The patch this nanobody covers on the corrinoid adenosyltransferase MMAB is made of several helices and a long loop. One helix presents a row of acidic side chains, the loop offers exposed backbone and hydrophobic residues, and the neighbouring helices mix arginines with an aspartate and a phenylalanine.

Target sequence: MKIYTKTGDKGTSALFSGERRPKNDEVFEALGTTDELTSHLGLAREYCDEQNNGLSEKLEKIQCLLQDIGSNIATPRGHSNDARKARTTFDEDGGLVAELEKWIDDMDETLPPLKNFILPSGGRAASSLHIARSVCRRAERRVHPLIDKDDADSTTGKYLNRLSDFLFNAARYAAQKEGKEEVIYKKQKAGSNQ

Starting nanobody: EVQLVESGGGLVQTGGSLRLSCTASGSISRFLFMGWYRQVPGTQYELVAGISSSRRTYYEDSVKGRFTISRDNAKNTLYLQMNSLKPEDTGMYYCAGLSGGGLRLSWGQGTQVTVSS

Backbone model:
């Protein structure tokens, strides 16, 4: 479903409520970042399928949940009727966040302990998951002003926060499954050029 | 941006004990990994003990059985109980945590541990 109208050339867009706001409004920043995130997950899924690393189904479910988060964001709680709010409530019982936490821990049990900090790396699936991870952090930052105003469910922020942790573990998991090495961070010193 | 502050270092005799604490300015439940690192003079930082979000622990071979890492999420504090200390345990000990989806490595300022013969 499209949430934008043709009047976007005037620097405004419509919400699900029918309200029109400037395109740089906090709601449209959050929706745009969420759209960017699911697009990167779509790319990451292509690489995960290519390598058969077992992540594709989880990522597809996450993309569906990002659509549900978008619906919550596009239905400002302070400016929408009760029926619209009820239809767009996100993770009311916390079960979706708990599912992410379980998936994080399941992967952690199979991953080697981190003895060194790593740079985003580990092959194309892992690298695309690291891009998605960083965009996920931006999406969380964009949703928080809406949560602070009680216009979005706080569970959307909780989910995005935990999702970035999931994507980190998923990137490491993909690298491990594909036999790719991760690049180790080393603290740099000024003037160490010989 | 969670800040980490270590305490509990000091001078102790061989065979003694110390308990290092690392207090965070925010929730530590969001860290995917926390650990204690030691800087041996002239070398890189080395992980001494670590604990993951799923509570898996790691210990360097030279400290296994003597050191115990634990975390108290309610107090936002990471601990290192150090027993049966040896002179080779002397060093600067740093608390570190990996947070923000693995993007950010947070370090404390360090606490000195000196074990005398």
């Amino acid at each position: 479903m499209k949430i934008y109208t043709k009047t976007g050339d005037k620097g405004t867009s419509a919400l699900f409520s029918g309200e029109r706001r400037p395109k740089n409004d906090e709601v449209f920043e959050a929706l745009g970042t969420t759209d960017e995130l699911t697009s990167h997950l779509g790319l990451a899924r292509e690489y995960c399928d290519e390598q058969n690393n077992g992540l594709s189904e989880k990522l597809e479910k996450i993309q569906c949940l990002l659509q549900d988060i978008g619906s919550n964001i596009a239905t400002p709680r302070g400016h929408s009727n009760d029926a619209r709010k009820a239809r767009t409530t996100f993770d009311e019982d916390g079960g979706l966040v708990a599912e992410l936490e379980k998936w994080i821990d399941d992967m952690d049990e199979t991953l080697p302990p981190l003895k060194n900090f790593i740079l985003p790396s580990g092959g194309r699936a892992a690298s695309s998951l690291h891009i998605a991870r960083s965009v996920c952090r931006r999406a969380e930052r964009r949703v928080h002003p809406l949560i602070d105003k009680d216009d979005a469910d706080s569970t959307t922020g909780k989910y995005l926060n935990r999702l970035s942790d999931f994507l980190f573990n998923a990137a490491r998991y993909a690298a491990q499954k594909e036999g790719k090495e991760e690049v180790i961070y080393k603290k740099q010193k000024a003037g160490s050029n010989q | 941006e969670v800040q980490l502050v270590e305490s509990g270092g000091g001078l102790v005799q061989t065979g003694g004990s110390l308990r290092l604490s690392c207090t965070a300015s925010g929730s530590i439940s969001r860290f995917l990994f926390m650990g204690w690192y030691r800087q041996v003079p002239g070398t890189q930082y080395e992980l001494v003990a670590g604990i993951s979000s799923s509570r898996r622990t790691y210990y360097e071979d030279s400290v296994k059985g003597r050191f115990t890492i634990s975390r108290d999420n309610a107090k936002n504090t990471l601990y290192l109980q150090m027993n049966s200390l040896k002179p080779e345990d002397t060093g600067m000990y740093y608390c570190a945590g990996l947070s923000g989806g693995g993007l950010r490595l947070s370090w404390g300022q360090g606490t000195q541990v000196t074990v005398s013969s």

Every structure and outcome here is computed, so read the effects on binding as plausible estimates rather than measurements. Residues are numbered sequentially along each chain, without an antibody numbering scheme. Each round makes replacements in the baseline, the best nanobody so far, and is compared with it.

## Round 1: Leu98Pro

Is predicted binding better after Leu98Pro, or not?

Result: Not better; about the same, so the baseline stays.

Leu98 in CDR3 rests against the target's Phe117 and Phe168. Proline keeps Phe168 and trades Phe117 for Leu114, while the binder's Tyr37 gains a hydrogen bond to the Leu114 backbone. One set of hydrophobic contacts seems to substitute for another.

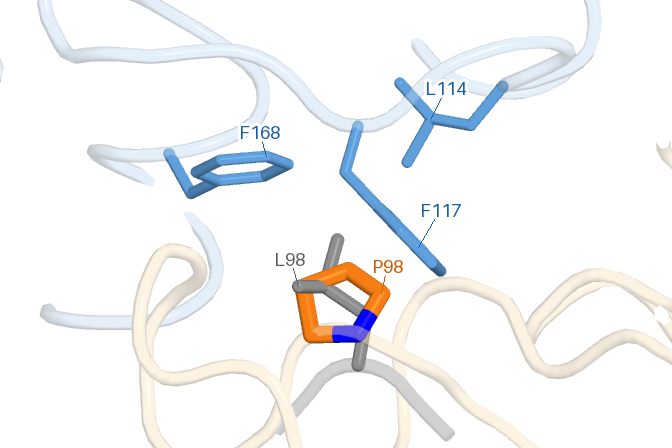
Leu98Pro, with the old side chain in gray, the new one in orange, and the target's Leu114, Phe117 and Phe168 in blue. Each close-up shows one of several predicted models, with close polar atoms joined by dashes; the text counts only contacts that most of the models share.

## Round 2: Gly100Ile and Leu103Tyr

Is binding expected to be enhanced by Gly100Ile with Leu103Tyr?

Result: No, it is predicted to be diminished.

Both sit in CDR3. Isoleucine preserves the backbone hydrogen bond from position 100 to the target's Arg137. Leu103 lies against that arginine, whereas tyrosine only grazes the target's Arg133. The lost packing may matter, but the two replacements cannot be judged separately.

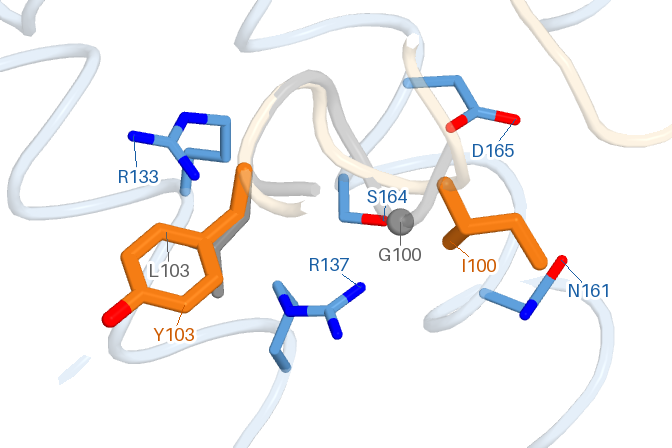
Gly100Ile and Leu103Tyr near the target's Arg133, Arg137 and Asp165.

## Round 3: Ser53His and Tyr58Glu

Is the variant with Ser53His and Tyr58Glu worth pursuing?

Result: No, it is predicted to bind worse.

In CDR2, histidine makes the same glancing contact with the target's Ile104 and Asp105 as serine. Glu58 still meets the target's Pro113 and Lys115, but forms no salt bridge with the lysine. The binder's Ser54 also slips off Asp105. Either replacement could be responsible.

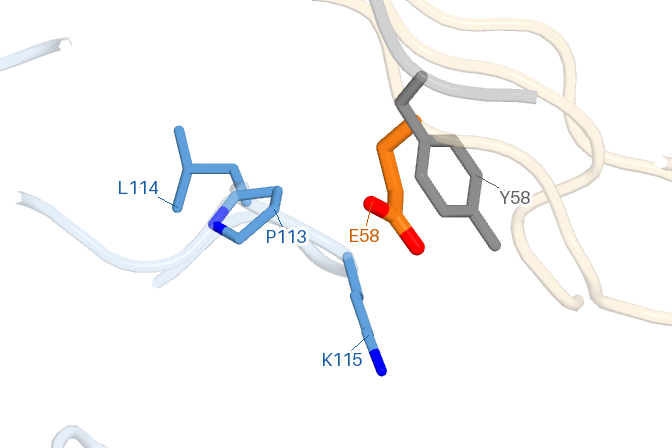
Tyr58Glu beside the target's Pro113, Leu114 and Lys115.

## Round 4: Ser53Ala and Tyr58Glu

Would swapping the baseline for Ser53Ala with Tyr58Glu improve our hit?

Result: No, the prediction is a setback.

This variant has no reliably placed binding pose, so its contacts cannot be read. Glu58 is common to this round and the previous one, which casts suspicion on losing the tyrosine without clearing position 53.

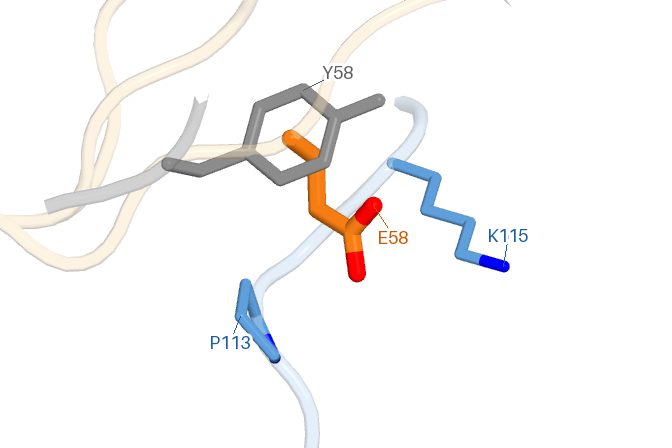
Tyr58Glu with the target's Pro113 and Lys115.

## Round 5: Gly102Arg

Gain, loss or no change from Gly102Arg?

Result: A predicted gain, and Arg102 joins the baseline.

Gly102 in CDR3 only brushes the target's Arg133 and Phe168. Arginine lies against the target's Arg137, despite their like charges. The binder's Leu103 moves from Arg137 to Pro120 and Phe168, and its Gly100 loses a hydrogen bond to Arg137. Arginines can stack, and that packing, together with a more hydrophobic seat for Leu103, may outweigh the repulsion.

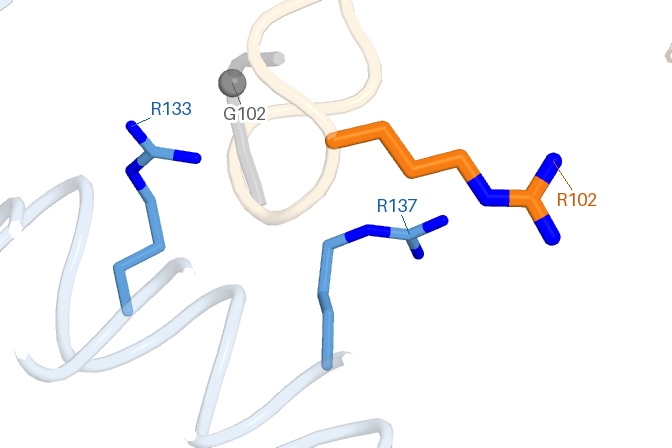
Gly102Arg near the target's Arg133 and Arg137, with the old binder laid onto the new pose.

## Round 6: Arg56Leu

Does Arg56Leu make for better binding, or not?

Result: Not. Predicted binding is far worse.

Arg56 in CDR2 hydrogen-bonds to the backbone of the target's Asp108, Glu109 and Leu111, where a helix ends and leaves carbonyl oxygens available. Leucine still touches Glu109, but its side chain cannot donate hydrogen bonds, which probably explains the large drop.

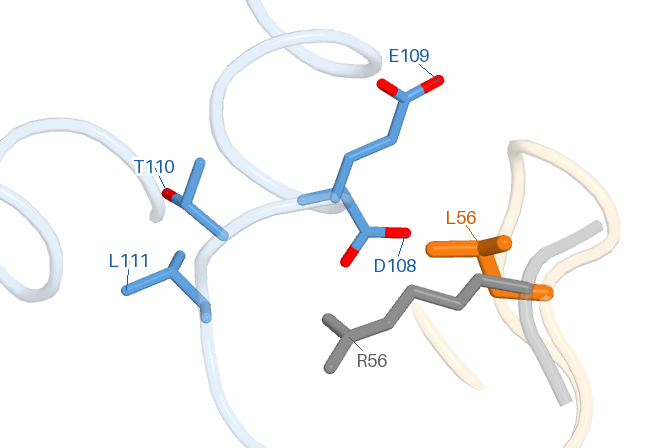
Arg56Leu beside the target's Asp108, Glu109, Thr110 and Leu111.

## Round 7: Leu105Pro

Does Leu105Pro enhance binding to the target?

Result: Yes, it is predicted to, and Pro105 is carried forward.

Both residues at this CDR3 position sit against the target's Phe117. The gains lie elsewhere: the binder's Gly100 forms backbone hydrogen bonds to Arg137 and Ser164, and its Phe33 reaches Leu114. Proline restricts the backbone and may hold CDR3 in a shape that suits the target.

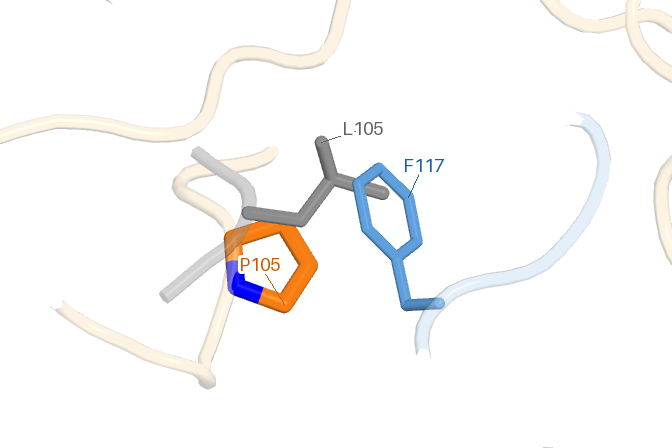
Leu105Pro against the target's Phe117.

## Round 8: Arg56Lys

Is Arg56Lys worth pursuing?

Result: Not for predicted binding, which is about unchanged. Arg56 stays.

Lysine gives up arginine's packing against the target's Glu109 but hydrogen-bonds to the backbone of Asp108, Glu109 and Leu111. Set beside leucine, this suggests that the site needs a long, positively charged donor, and that either basic residue will do.

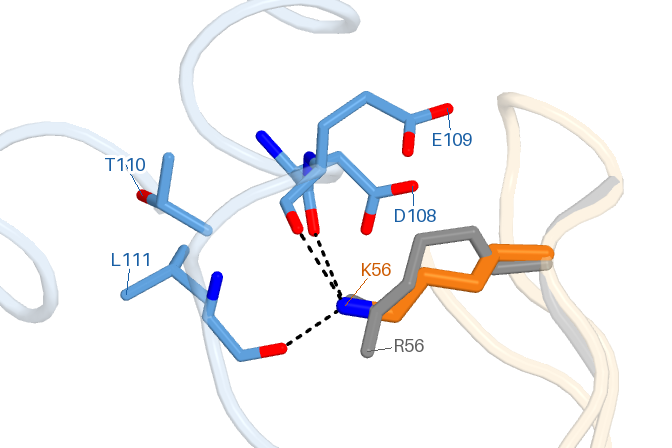
Arg56Lys beside the target's Asp108, Glu109, Thr110 and Leu111.

## Round 9: Phe33Glu

Would trading the baseline for Phe33Glu improve our hit?

Result: No, it is a predicted setback.

Phe33 in CDR1 leans on the target's Leu114. Glutamate keeps that contact and forms a salt bridge with the target's Arg172, but also comes close to its negative Asp108. The binder's Tyr37, Ser53 and Gly100 each lose hydrogen bonding. The salt bridge apparently cannot pay for the repulsion and disruption.

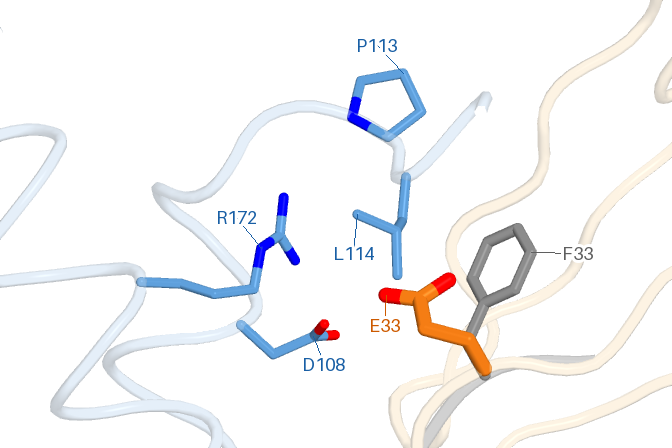
Phe33Glu among the target's Asp108, Pro113, Leu114 and Arg172.

## Round 10: Gly101Arg

Gain, loss or no change from Gly101Arg?

Result: A predicted loss.

The backbone of Gly101 in CDR3 hydrogen-bonds to the target's Arg133 and Asp165. Arginine gives that up for a salt bridge with Glu140, and brings its charge near Arg137. The binder's Gly100 gains Arg133 but loses Arg137 and Ser164. Glycine probably lets the backbone approach more snugly than a bulky residue allows.

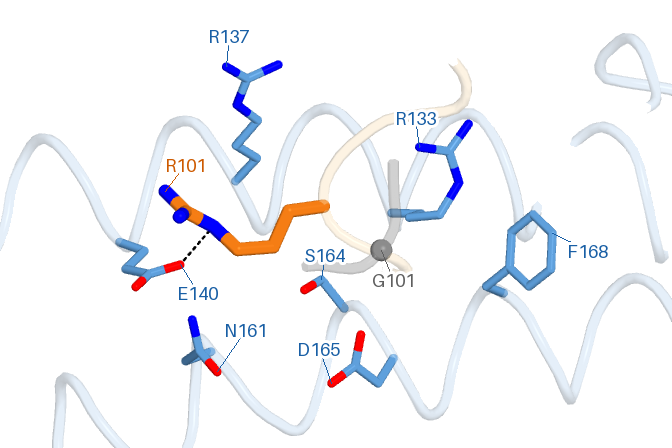
Gly101Arg with the target's Arg133, Arg137, Glu140 and Asp165.

## Round 11: Arg56Gln and Leu98Glu

Is binding better after Arg56Gln and Leu98Glu together, or not?

Result: Not. It is predicted to be far worse.

Gln56 bonds to the backbone of the target's Glu109 and touches Pro113, but loses arginine's bonds to Asp108 and Leu111. Glu98 leaves the target's Phe168 for Phe117, putting a charge on a hydrophobic surface. Both look costly, though their shares are unknown. A new salt bridge from the binder's Arg30 to Asp165 does not rescue the design.

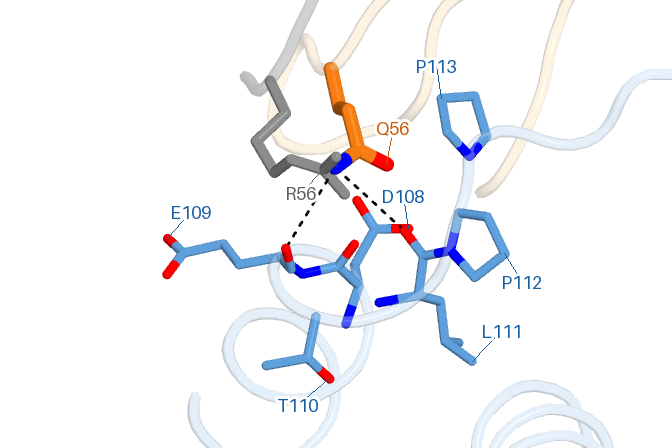
Arg56Gln along the target's stretch from Asp108 to Pro113.

## Round 12: Ser54Arg

Is binding enhanced in the Ser54Arg variant?

Result: No, the prediction is that it is greatly diminished.

Ser54 in CDR2 nestles against the target's Asp105 and Asp108, hydrogen-bonding to the latter. Arginine makes a salt bridge with Asp105 but abandons Asp108, and the binder's Phe33 comes off Leu114. Even on this acidic helix, a small hydroxyl's close fit seems to count for more than opposite charge.

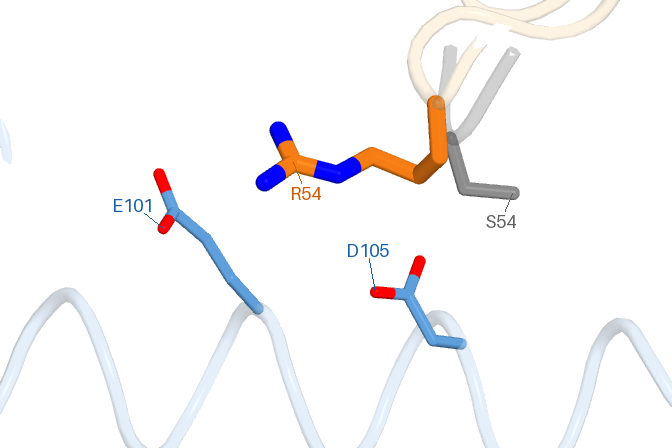
Ser54Arg near the target's Glu101 and Asp105, with the old binder laid onto the new pose.

## Round 13: Gly100Leu

Is the Gly100Leu variant worth pursuing?

Result: No, it is expected to bind far worse.

Gly100 makes backbone hydrogen bonds to the target's Arg137, Ser164 and Asp165. Leucine retains only the bond to Arg137 and presses against Ser164, while the binder's Tyr37 and Ser53 lose their hydrogen bonds. There appears to be little room for bulk here, consistent with the isoleucine variant in round 2.

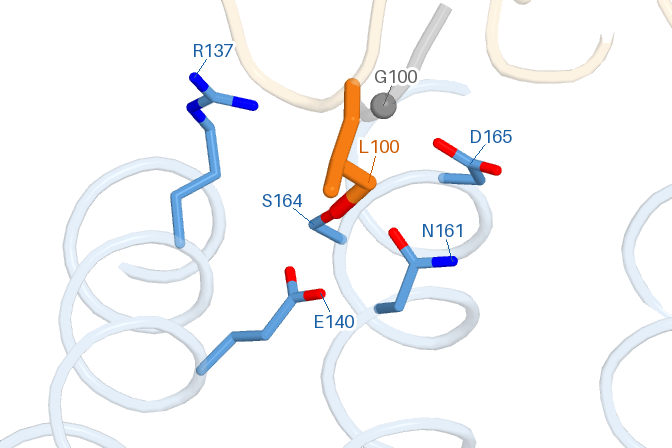
Gly100Leu among the target's Arg137, Ser164 and Asp165.

## Round 14: Ser99Ala

Would swapping in Ser99Ala improve our hit?

Result: No, it is predicted to be a lateral move, and Ser99 stays.

Ser99 in CDR3 only skims the target's Asp165, and alanine makes no consistent target contact. The binder's Gly100 loses its bond to Asp165 with no evident cost. The serine hydroxyl seems to contribute little.

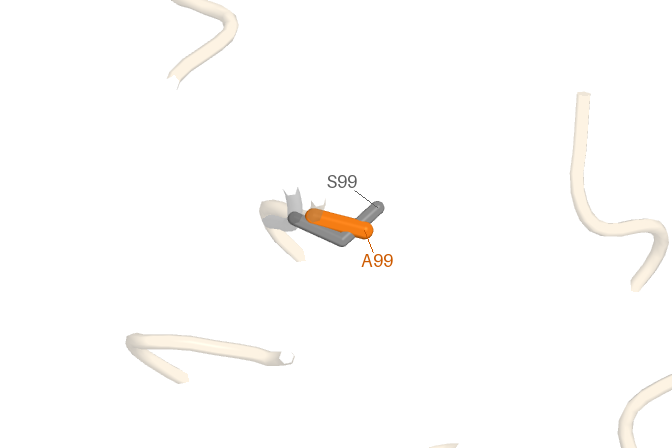
Ser99Ala, with no target residue close enough to be drawn.

## Round 15: Ser52Ile

Gain, loss or no change from Ser52Ile?

Result: A large predicted loss.

Ser52 in CDR2 hydrogen-bonds to the target's Asp108. Isoleucine has no hydroxyl and hardly reaches the aspartate. The damage spreads, as the binder's Ser53 loses its bond to Asp105 and Ser54 lets go of Asp108. These serines appear to work as a unit that a branched hydrophobic residue unsettles.

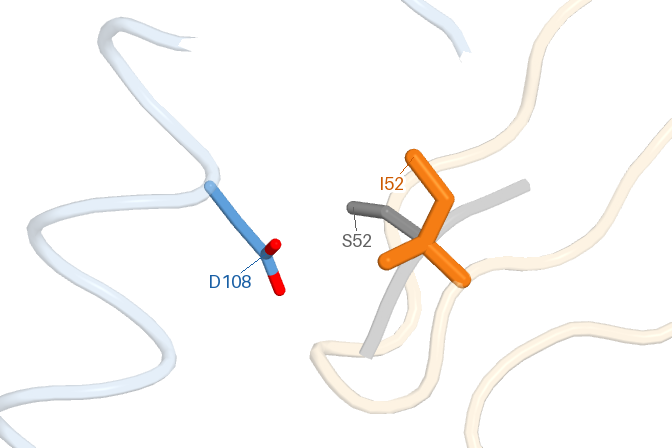
Ser52Ile beside the target's Asp108.

## Round 16: Tyr58Asp

Is binding better after Tyr58Asp, or not?

Result: Not. It is predicted to be worse.

Tyr58 spans the target's Pro113 and Lys115. Aspartate reaches only the proline, and the binder's Tyr37 loses its bond to the Leu114 backbone. Along with the glutamate variants, this lone replacement suggests that the loop prefers a broad ring to a negative charge, despite its lysine.

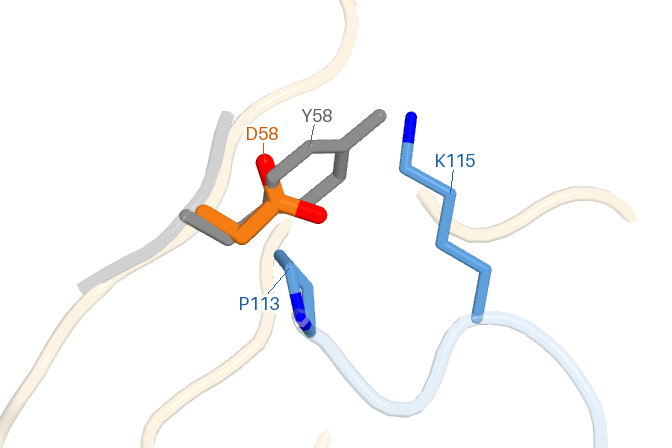
Tyr58Asp beside the target's Pro113 and Lys115.

## Round 17: Leu98Ile and Leu103Met

Is binding enhanced by Leu98Ile with Leu103Met?

Result: Yes, it is predicted to be enhanced, and both join the baseline.

In the baseline, Leu98 touches the target's Phe168; isoleucine reaches Phe117 as well. Methionine keeps Leu103's contacts with the target's Pro120, Arg133 and Phe168 and adds Ile118, Leu119 and His130. The binder's Leu32 also picks up Asn169. The flexible methionine plausibly fills its pocket more completely, but the credit belongs to the pair.

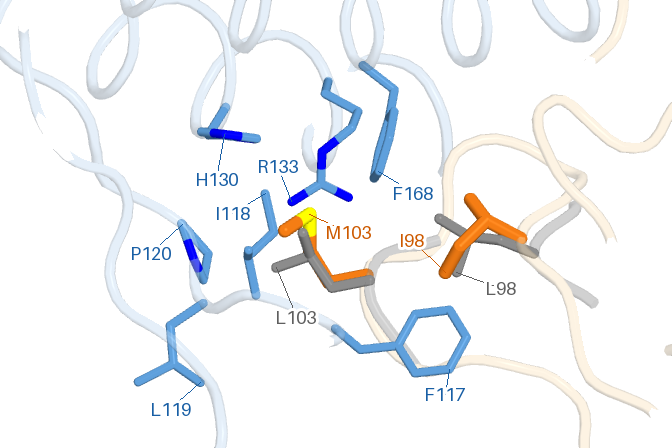
Leu98Ile and Leu103Met among the target's Phe117, Ile118, Leu119, Pro120, His130, Arg133 and Phe168.

## What this target wants

The best design carries Leu98Ile, Gly102Arg, Leu103Met and Leu105Pro, all in CDR3. It is predicted to bind far better than the starting nanobody, with a confidently modelled interface.

Final nanobody: EVQLVESGGGLVQTGGSLRLSCTASGSISRFLFMGWYRQVPGTQYELVAGISSSRRTYYEDSVKGRFTISRDNAKNTLYLQMNSLKPEDTGMYYCAGISGGRMRPSWGQGTQVTVSS

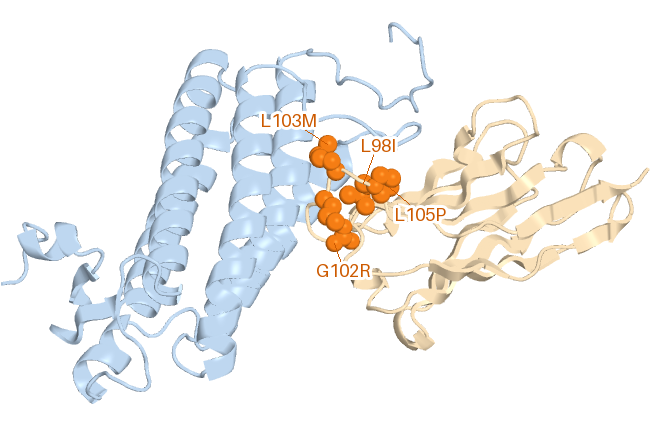
The whole final complex, with the target in pale blue, the binder in pale orange and the side chains that differ from the start as orange spheres.

On the target's acidic helix, the predictions favor small hydroxyl side chains at binder positions 52 and 54, both bonding to Asp108. At position 56 they favor arginine or lysine, reaching the backbone where that helix ends. Along the target's loop, they favor keeping the binder's aromatic Phe33 and Tyr58.

In CDR3, they favor glycines at 100 and 101, whose backbone meets the target's Arg133, Arg137 and Asp165. Around these, they favor arginine at 102, proline at 105, and the hydrophobic pairing of Ile98 and Met103 against the target's Phe117, Pro120 and Phe168. Position 99 tolerates alanine.

The things to avoid are bulk at binder positions 52, 54, 100 and 101, loss of the basic donor at 56, and acids at 33, 58 and probably 98. Every variant here that gains a salt bridge also gives up existing hydrogen bonds and is predicted to bind worse, so the predictions favor preserving a close fit over reaching for an opposite charge.